User: The target is 3-deoxy-D-manno-octulosonate 8-phosphate phosphatase from Ignavibacteria.

Target sequence: MKNELLKILSDVKLFLFDLDGVLIHNEDLTDSQTKLVIEEIKNFSNELSVLGLKFGIVTARNKDELITELEKSGNIILIHSTLEKVNAVTELLDRLKLNFSNVFYAGDEVLDLPLLSKVGFSASPSWAKRDVKRSVKYIFKGNNIKSILSELLDALKNIRN

Starting binder: MSFREKAEEELKKFFGNVEDFKLLSIDEDPDEEKAKALYELKDNGRQYLIVKFGNNLSIISLN

Computed backbone of the complex, before any changes:
Amino acid sequence: MKNELLKILSDVKLFLFDLDGVLIHNEDLTDSQTKLVIEEIKNFSNELSVLGLKFGIVTARNKDELITELEKSGNIILIHSTLEKVNAVTELLDRLKLNFSNVFYAGDEVLDLPLLSKVGFSASPSWAKRDVKRSVKYIFKGNNIKSILSELLDALKNIRN
Amino acid sequence: MSFREKAEEELKKFFGNVEDFKLLSIDEDPDEEKAKALYELKDNGRQYLIVKFGNNLSIISLN
């Protein structure tokens, strides 16, 4: 990651991800795949919590096993919103005493563009829509949840160095 | 339907009931079509913010 991006990342206090199309790439997860996804997300949220950073997920999903297990975590913010992502995040930021320069957001679809355009650090996976990839500050190199989250953790460690 | 009733209906849809939640605060601005309500889960103190923008509701689990 370029030093300019690391400077922007150093101002981030809240890490938000879209769930479907970003943290979950496959349409149909098996039970064992679901457990692995939950484990990777929980591990990442714990790593951020140790660093004093907040982690959240924006989702349009109905409640299912994955959402239920994430809801049980004490350090994952869940934003259940279909159409008003910018407005929901604005209310969260007001409550956290943060502004959009303190926000990282990773999205993959054209409907994510309004939120991506407002956040301080915008990102997408490599399989995101072309228009999304052209608009973000960073495109993840990894092709799965573990590699994407490790990529971001490595960047956060580089800020300390 | 009042905002409080809509908010509690949304909690019931998502969590299966509303009786486990305590309303902590409610703030309505009908002229701006905005509202928010803060709930707390009685057994562990986790907080949930229900927000309305026009006709749309969102749930934020604050943990």

All structures and effects on binding are computed predictions, untested by experiment.

With the starting binder as the reference, is changing its Lys36 to Tyr, Leu38 to Asn, Leu49 to Val and Phe53 to Ile favourable for binding?

Reply: No, it is predicted to be strongly unfavourable. In the reference, Lys36 on the binder's second strand forms a salt bridge with target Glu91, Leu38 lies against target Arg95, and Phe53 on the third strand covers target Glu84, Asn87 and Glu91. The variant cannot be placed reliably, so no single change can be blamed.

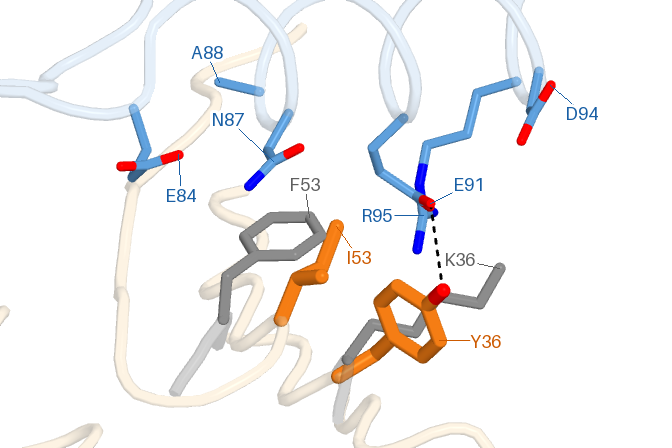
Binder Phe53 to Ile and Lys36 to Tyr, with old side chains gray, new ones orange, and target residues including Glu84, Asn87 and Glu91 blue. The close-ups each come from a single predicted structure, whose polar contacts are dashed; the description keeps to bonds found in a majority of the models.

User: Do Leu38 to Asp, Arg46 to Tyr, Val51 to Lys and Phe53 to Ser push the binder's affinity up or down?

Reply: Far down, by prediction. These replace three nonpolar side chains that meet the target around Glu91 and Arg95, plus an arginine that hydrogen bonds to the backbone of target Glu71. Lost packing may contribute, but there is no dependable bound structure to check.

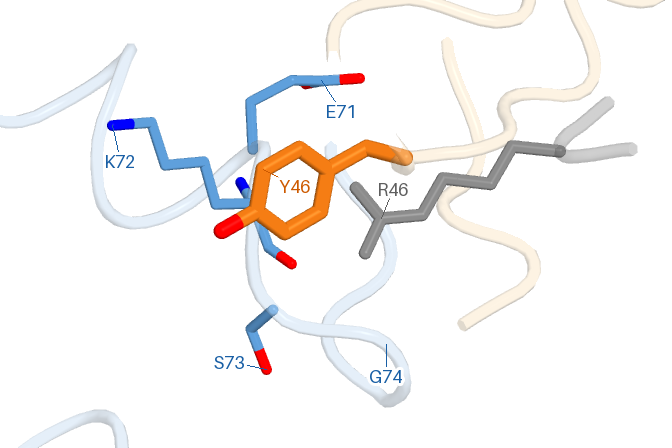
Binder Arg46 to Tyr, overlaid on the earlier pose, near target Glu71 and Lys72.

User: Could Lys36 to Arg, Phe53 to Met, Ile59 to Val and Leu62 to Phe cost the binder some grip?

Reply: No, the modelled grip stays about the same, and the reference stands. Arg36 preserves the salt bridge to target Glu91. On the binder's fourth strand, Val59 keeps the packing and backbone hydrogen bond with target His80. Met53 retains contact with target Asn87, while Phe62 trades target Arg95 for Ile77.

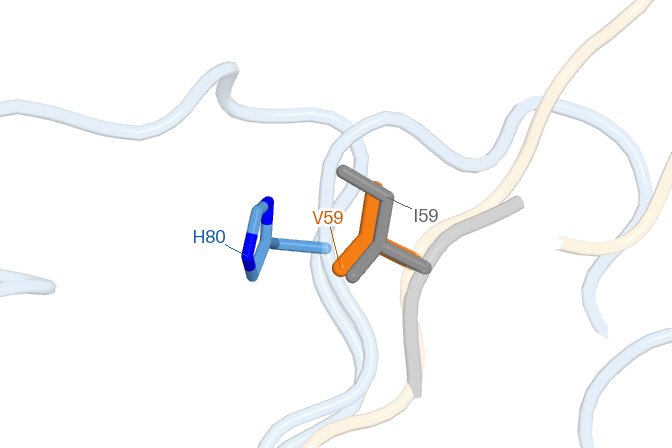
Binder Ile59 to Val beside target His80.

User: Is a binder with Leu38 to Glu and Val51 to Ser likely to gain or lose affinity?

Reply: It is expected to lose affinity. Glu38 turns packing against target Arg95 into a salt bridge, but Ser51 only grazes target Glu91, where valine rests against it. An exposed charge pair may not repay the lost nonpolar contact, though the two changes are not separated.

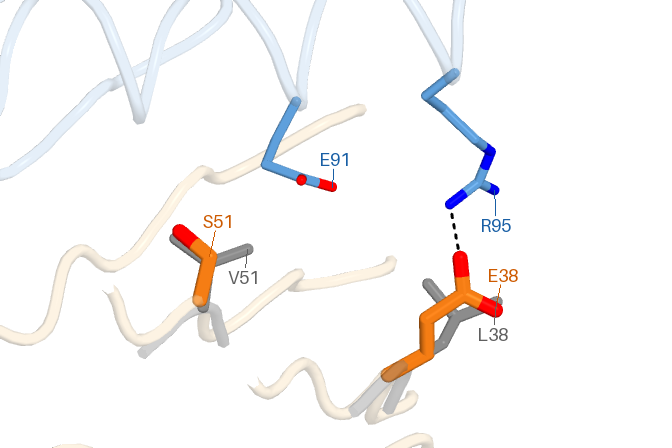
Binder Leu38 to Glu and Val51 to Ser with target Glu91 and Arg95.

User: Is Ser58 to Thr a favourable change in the binder?

Reply: Yes, it is predicted to be favourable and becomes the reference. This fourth-strand position exchanges a hydrogen bond and packing with target Ser81 for packing against Thr82. Binder Phe53 also reaches target Ala88, although some contacts go, including binder Ile59's backbone bond to target His80. Threonine adds a methyl group and generally suits strands, either of which could help.

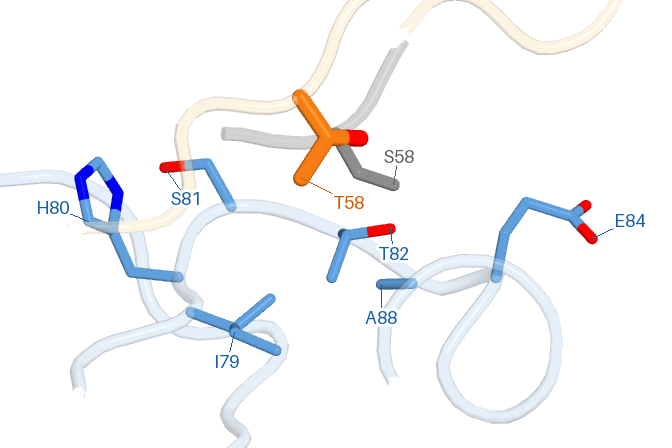
Binder Ser58 to Thr near target His80, Ser81 and Thr82.

User: Which way do Gln47 to Glu and Ser61 to Tyr move the binder's affinity?

Reply: Up, in the predictions, and both join the reference. On the third strand, Glu47 turns a hydrogen bond with target Arg95 into a salt bridge. On the fourth, Tyr61 keeps serine's contacts with target Leu78, adds packing against Glu71 and His80, and hydrogen bonds to that histidine. Charge matching and the ring's broader surface are both plausible contributors.

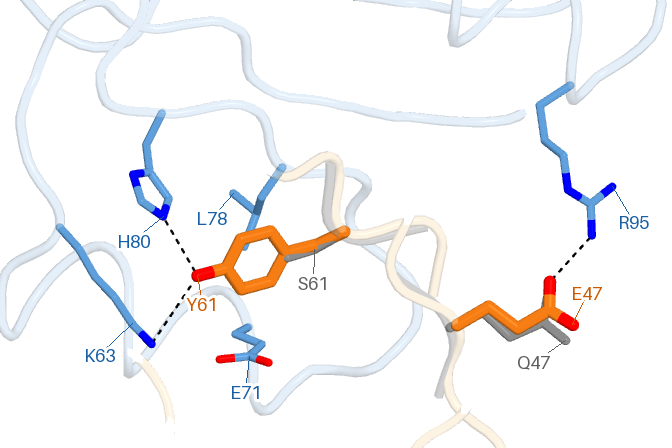
Binder Ser61 to Tyr and Gln47 to Glu with target Glu71, Leu78, His80 and Arg95.

User: Could changing Thr58 to Ser loosen the binder's grip?

Reply: Yes, the computed grip loosens greatly, so threonine stays. Thr58 makes only glancing contacts in this reference, whereas serine hydrogen bonds to target Thr82. Other contacts appear too, while binder Asn63 loses its hold on target Ile76. The contacts do not readily explain so large a drop; threonine's preference for strands might.

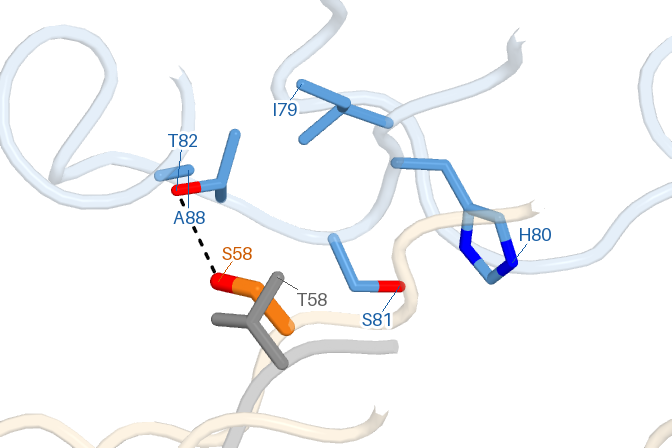
Binder Thr58 to Ser near target Ile79, His80 and Thr82.

User: Would the binder gain or lose affinity with Phe53 to Ser alone?

Reply: Likely neither; predicted affinity holds, and the reference is unchanged. The ring lies across target Asn87, Ala88 and Glu91, while serine meets Glu84 and Asn87, and binder Ile60 picks up target Ala88. A large aromatic side chain seems dispensable here.

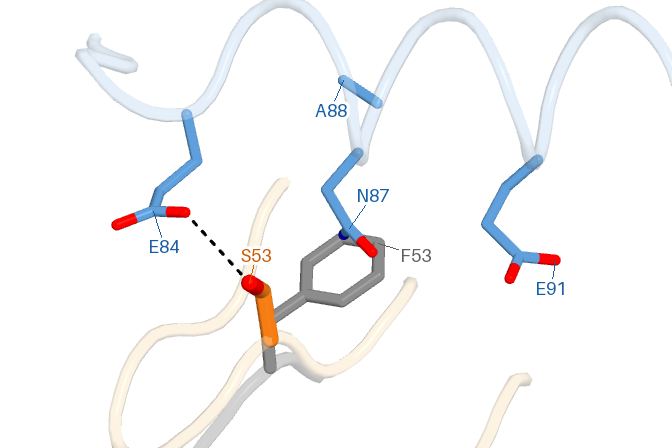
Binder Phe53 to Ser facing target Glu84, Asn87, Ala88 and Glu91.

User: Are Phe15 to Met, Arg46 to Phe, Glu47 to Arg and Tyr48 to Trp favourable for the binder?

Reply: No, they are computed to be very unfavourable, with no trustworthy docked arrangement. In the reference, binder Arg46 and Tyr48 hydrogen bond to target Glu71, and binder Glu47 pairs with target Arg95. Reversing that charge could cause repulsion, but this step does not isolate it.

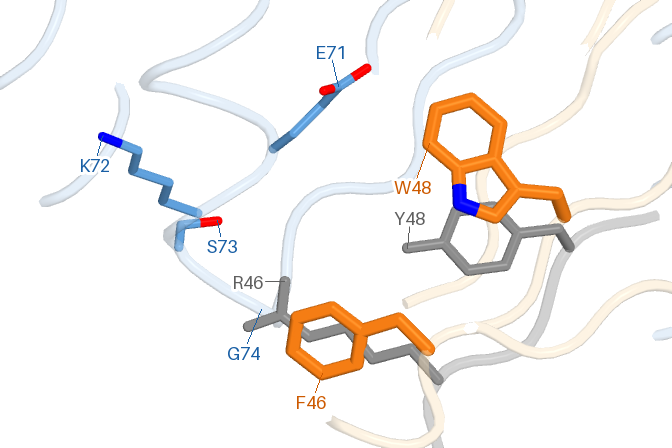
Binder Arg46 to Phe and Tyr48 to Trp near target Glu71 and Lys72.

User: Does Phe15 to Tyr push the binder's affinity up or down?

Reply: Sharply down, by prediction. Phe15, on the binder's first helix, only brushes target Lys63 and Glu71. Tyrosine presses against both and hydrogen bonds to the glutamate. However, binder Tyr61 loses its contacts with target His80, and binder Asn63 its bond to target Ile76. The added hydroxyl may win a local bond by disturbing more valuable ones.

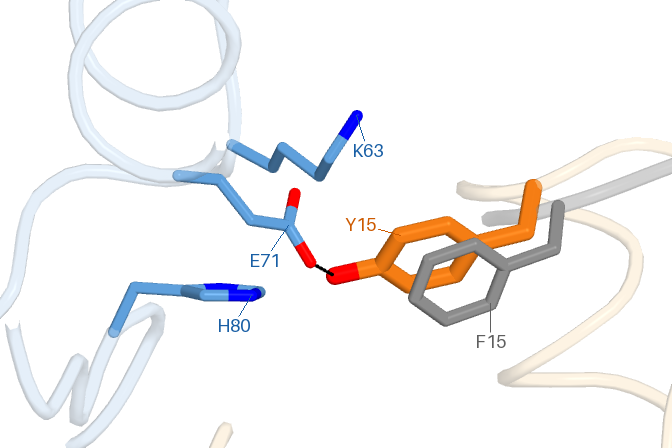
Binder Phe15 to Tyr with target Lys63, Glu71 and His80.

User: Could Glu10 to Phe, Phe14 to Asn, Phe53 to Ser and Asn63 to Gln cost the binder some grip?

Reply: No, the modelled grip tightens, and all four enter the reference. On the helix, Phe10 just reaches target Ser81, and Asn14 keeps the contacts with target Lys63 but gives up His80. Ser53 settles against target Glu84, while the terminal Gln63 keeps target Gly74 and releases Ile76.

Elsewhere, binder Arg46 swaps its bond to the backbone of target Glu71 for a salt bridge, and binder Leu38 and Asn56 gain packing with target Arg95 and Leu83, respectively. The benefit may be indirect, and no one change can take the credit.

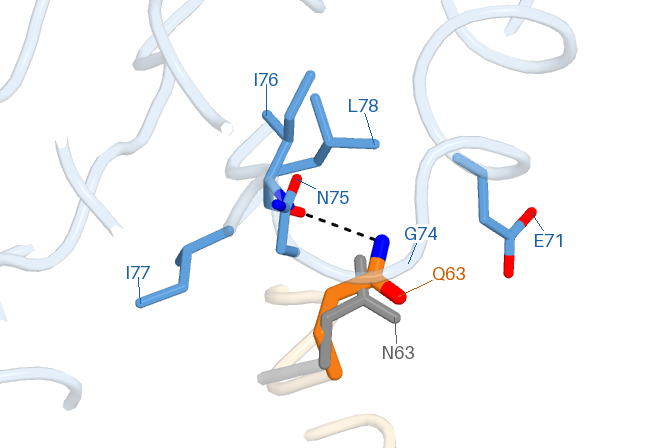
Binder Asn63 to Gln beside target Gly74, Asn75 and Ile76.

User: Is a binder with Asn14 to Glu, Ile60 to Trp, Tyr61 to Leu and Leu62 to Val likely to gain or lose affinity?

Reply: It is expected to lose a great deal, and its position on the target is uncertain. Binder Ile60 sits against target Ile79 and Leu92, where tryptophan may be too bulky. Binder Tyr61 spans target Ile67, Glu71, Leu78 and His80, and leucine cannot supply its side-chain hydrogen bond.

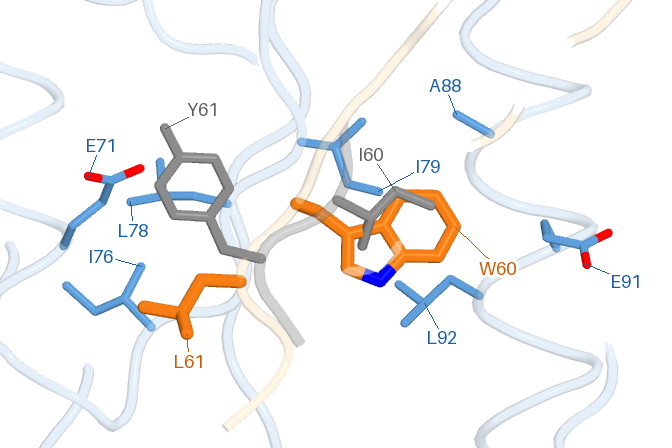
Binder Tyr61 to Leu and Ile60 to Trp near target Glu71, Leu78, Ile79 and Leu92.

User: Are Phe10 to Ala, Arg46 to Phe, Ile59 to Ala and Gln63 to Phe favourable changes in the binder?

Reply: No, the prediction is strongly unfavourable. Phe46 cannot form arginine's salt bridge with target Glu71, and Ala59 offers less surface to target His80. Both explanations are inferences from the reference, since no convincing complex emerges.

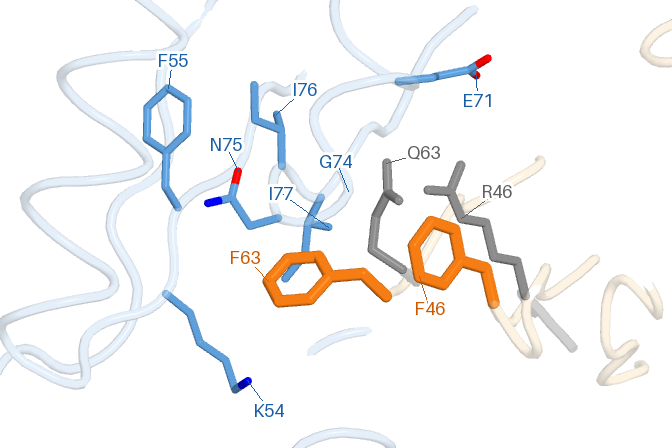
Binder Gln63 to Phe and Arg46 to Phe near target Glu71, Gly74 and Ile76.

User: Do Phe15 to Leu, Leu38 to Phe, Leu57 to Ile and Ile60 to Val raise or lower the binder's affinity?

Reply: They lower predicted affinity greatly, leaving the binding mode unresolved. Binder Phe15 and Leu57 have little target contact, whereas Leu38 meets target Arg95 and Ile60 meets target Ile79 and Leu92. Every replacement stays hydrophobic, so shape probably matters, at the interface or within the binder's fold.

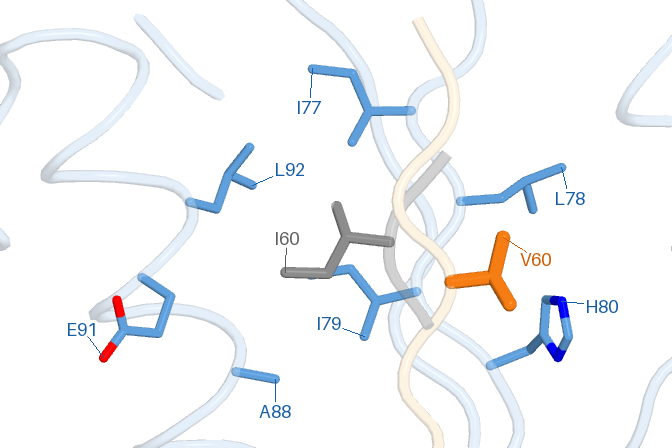
Binder Ile60 to Val facing target Ile79, Ala88 and Leu92.

User: Could Phe10 to Ala, Arg46 to Lys, Tyr48 to Glu and Gln63 to Arg weaken the binder's grip?

Reply: Yes, the computed grip weakens severely. Lys46 keeps a positive charge, but Glu48 replaces a hydrogen-bond partner of target Glu71 with a like charge. Repulsion is plausible, though the variant's placement is too uncertain to confirm it.

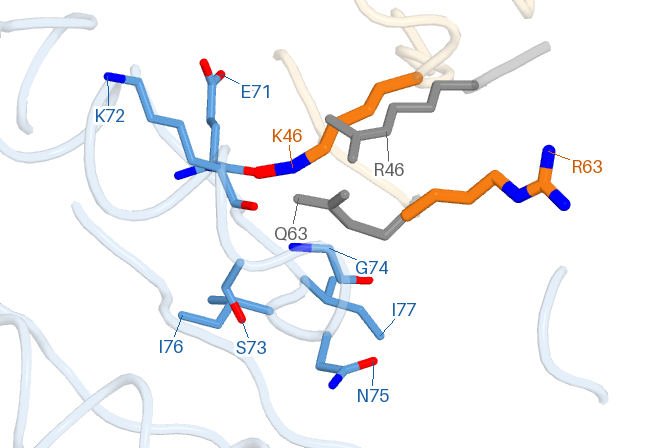
Binder Gln63 to Arg and Arg46 to Lys near target Glu71 and Gly74.

User: Should the binder gain or lose affinity with Tyr61 to His and Gln63 to Met?

Reply: It is predicted to lose affinity. His61 hydrogen bonds to target Glu71 and His80 and keeps the backbone bond to Leu78, but lacks tyrosine's packing against Ile67 and Glu71. Met63 shifts from target Gly74 to Asn75 and Ile77. The smaller ring may cover too little, although methionine could share the blame.

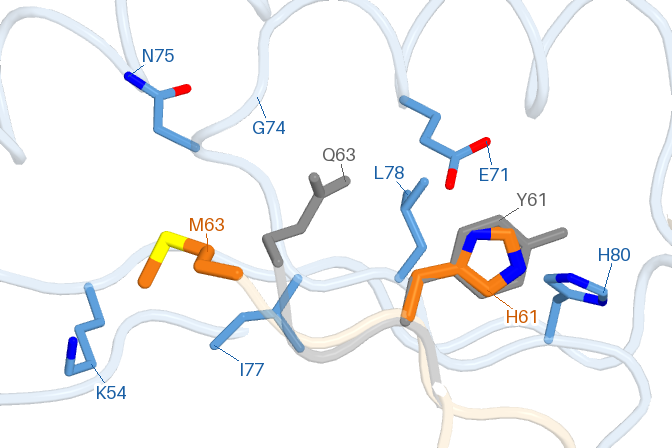
Binder Tyr61 to His and Gln63 to Met with target Glu71, Asn75, Ile77 and His80.

User: Is changing the binder's Tyr61 to Ser and Gln63 to Asn favourable?

Reply: No, it is modelled as highly unfavourable. Ser61 holds target Leu78 but loses Ile67, Glu71 and His80, while Asn63 only skims target Gly74 and Ile76. Binder Thr58 also loses its bond to the backbone of target Ser81. This again suggests that the ring matters, without isolating it.

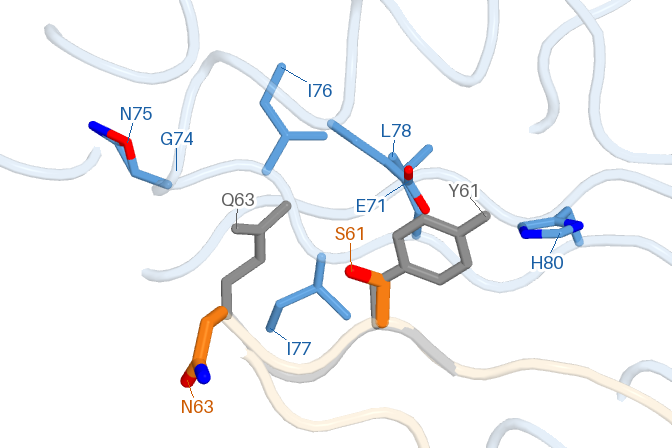
Binder Tyr61 to Ser and Gln63 to Asn near target Glu71, Gly74, Leu78 and His80.

User: Which design is best overall?

Reply: The last reference, predicted to bind far better than the start. It carries Glu10 to Phe, Phe14 to Asn, Gln47 to Glu, Phe53 to Ser, Ser58 to Thr, Ser61 to Tyr and Asn63 to Gln.

Final binder: MSFREKAEEFLKKNFGNVEDFKLLSIDEDPDEEKAKALYELKDNGREYLIVKSGNNLTIIYLQ

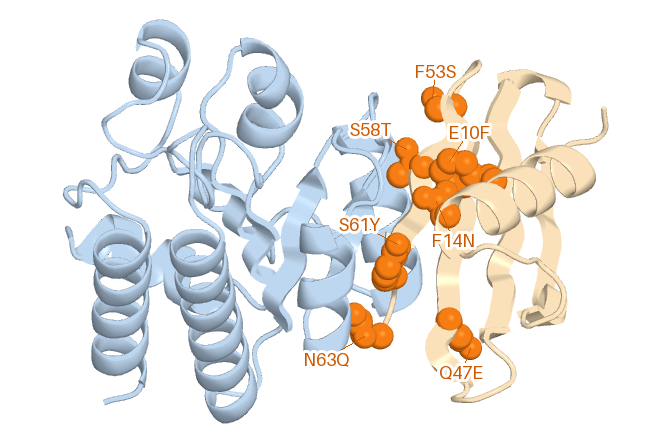
The final complex, with the target pale blue, the binder pale orange and side chains that differ from the start as orange spheres.

User: What does this target want from a binder?

Reply: The predictions favour a strand that pairs with the target's own, through backbone bonds from binder positions 59 and 61 to target His80 and Leu78. Along it, they prefer threonine to serine at 58 and appear to accept isoleucine or valine at 59. Grouped changes point to isoleucine at 60, against target Ile79 and Leu92, and tyrosine at 61 for broad packing plus a hydrogen bond.

Around that strand, they favour complementary partners: binder Arg46 and Tyr48 for target Glu71, binder Glu47 for target Arg95, and a positive side chain at binder position 36 for target Glu91. Nonpolar binder Leu38 and Val51 look worth keeping, while position 53 can be small.

They argue against tyrosine at binder position 15 and, less directly, against like charges facing target Glu71 or Arg95, resizing binder Ile60, or shrinking binder Tyr61. An extra hydrogen bond or salt bridge does not ensure better predicted binding, especially when existing packing is lost with it.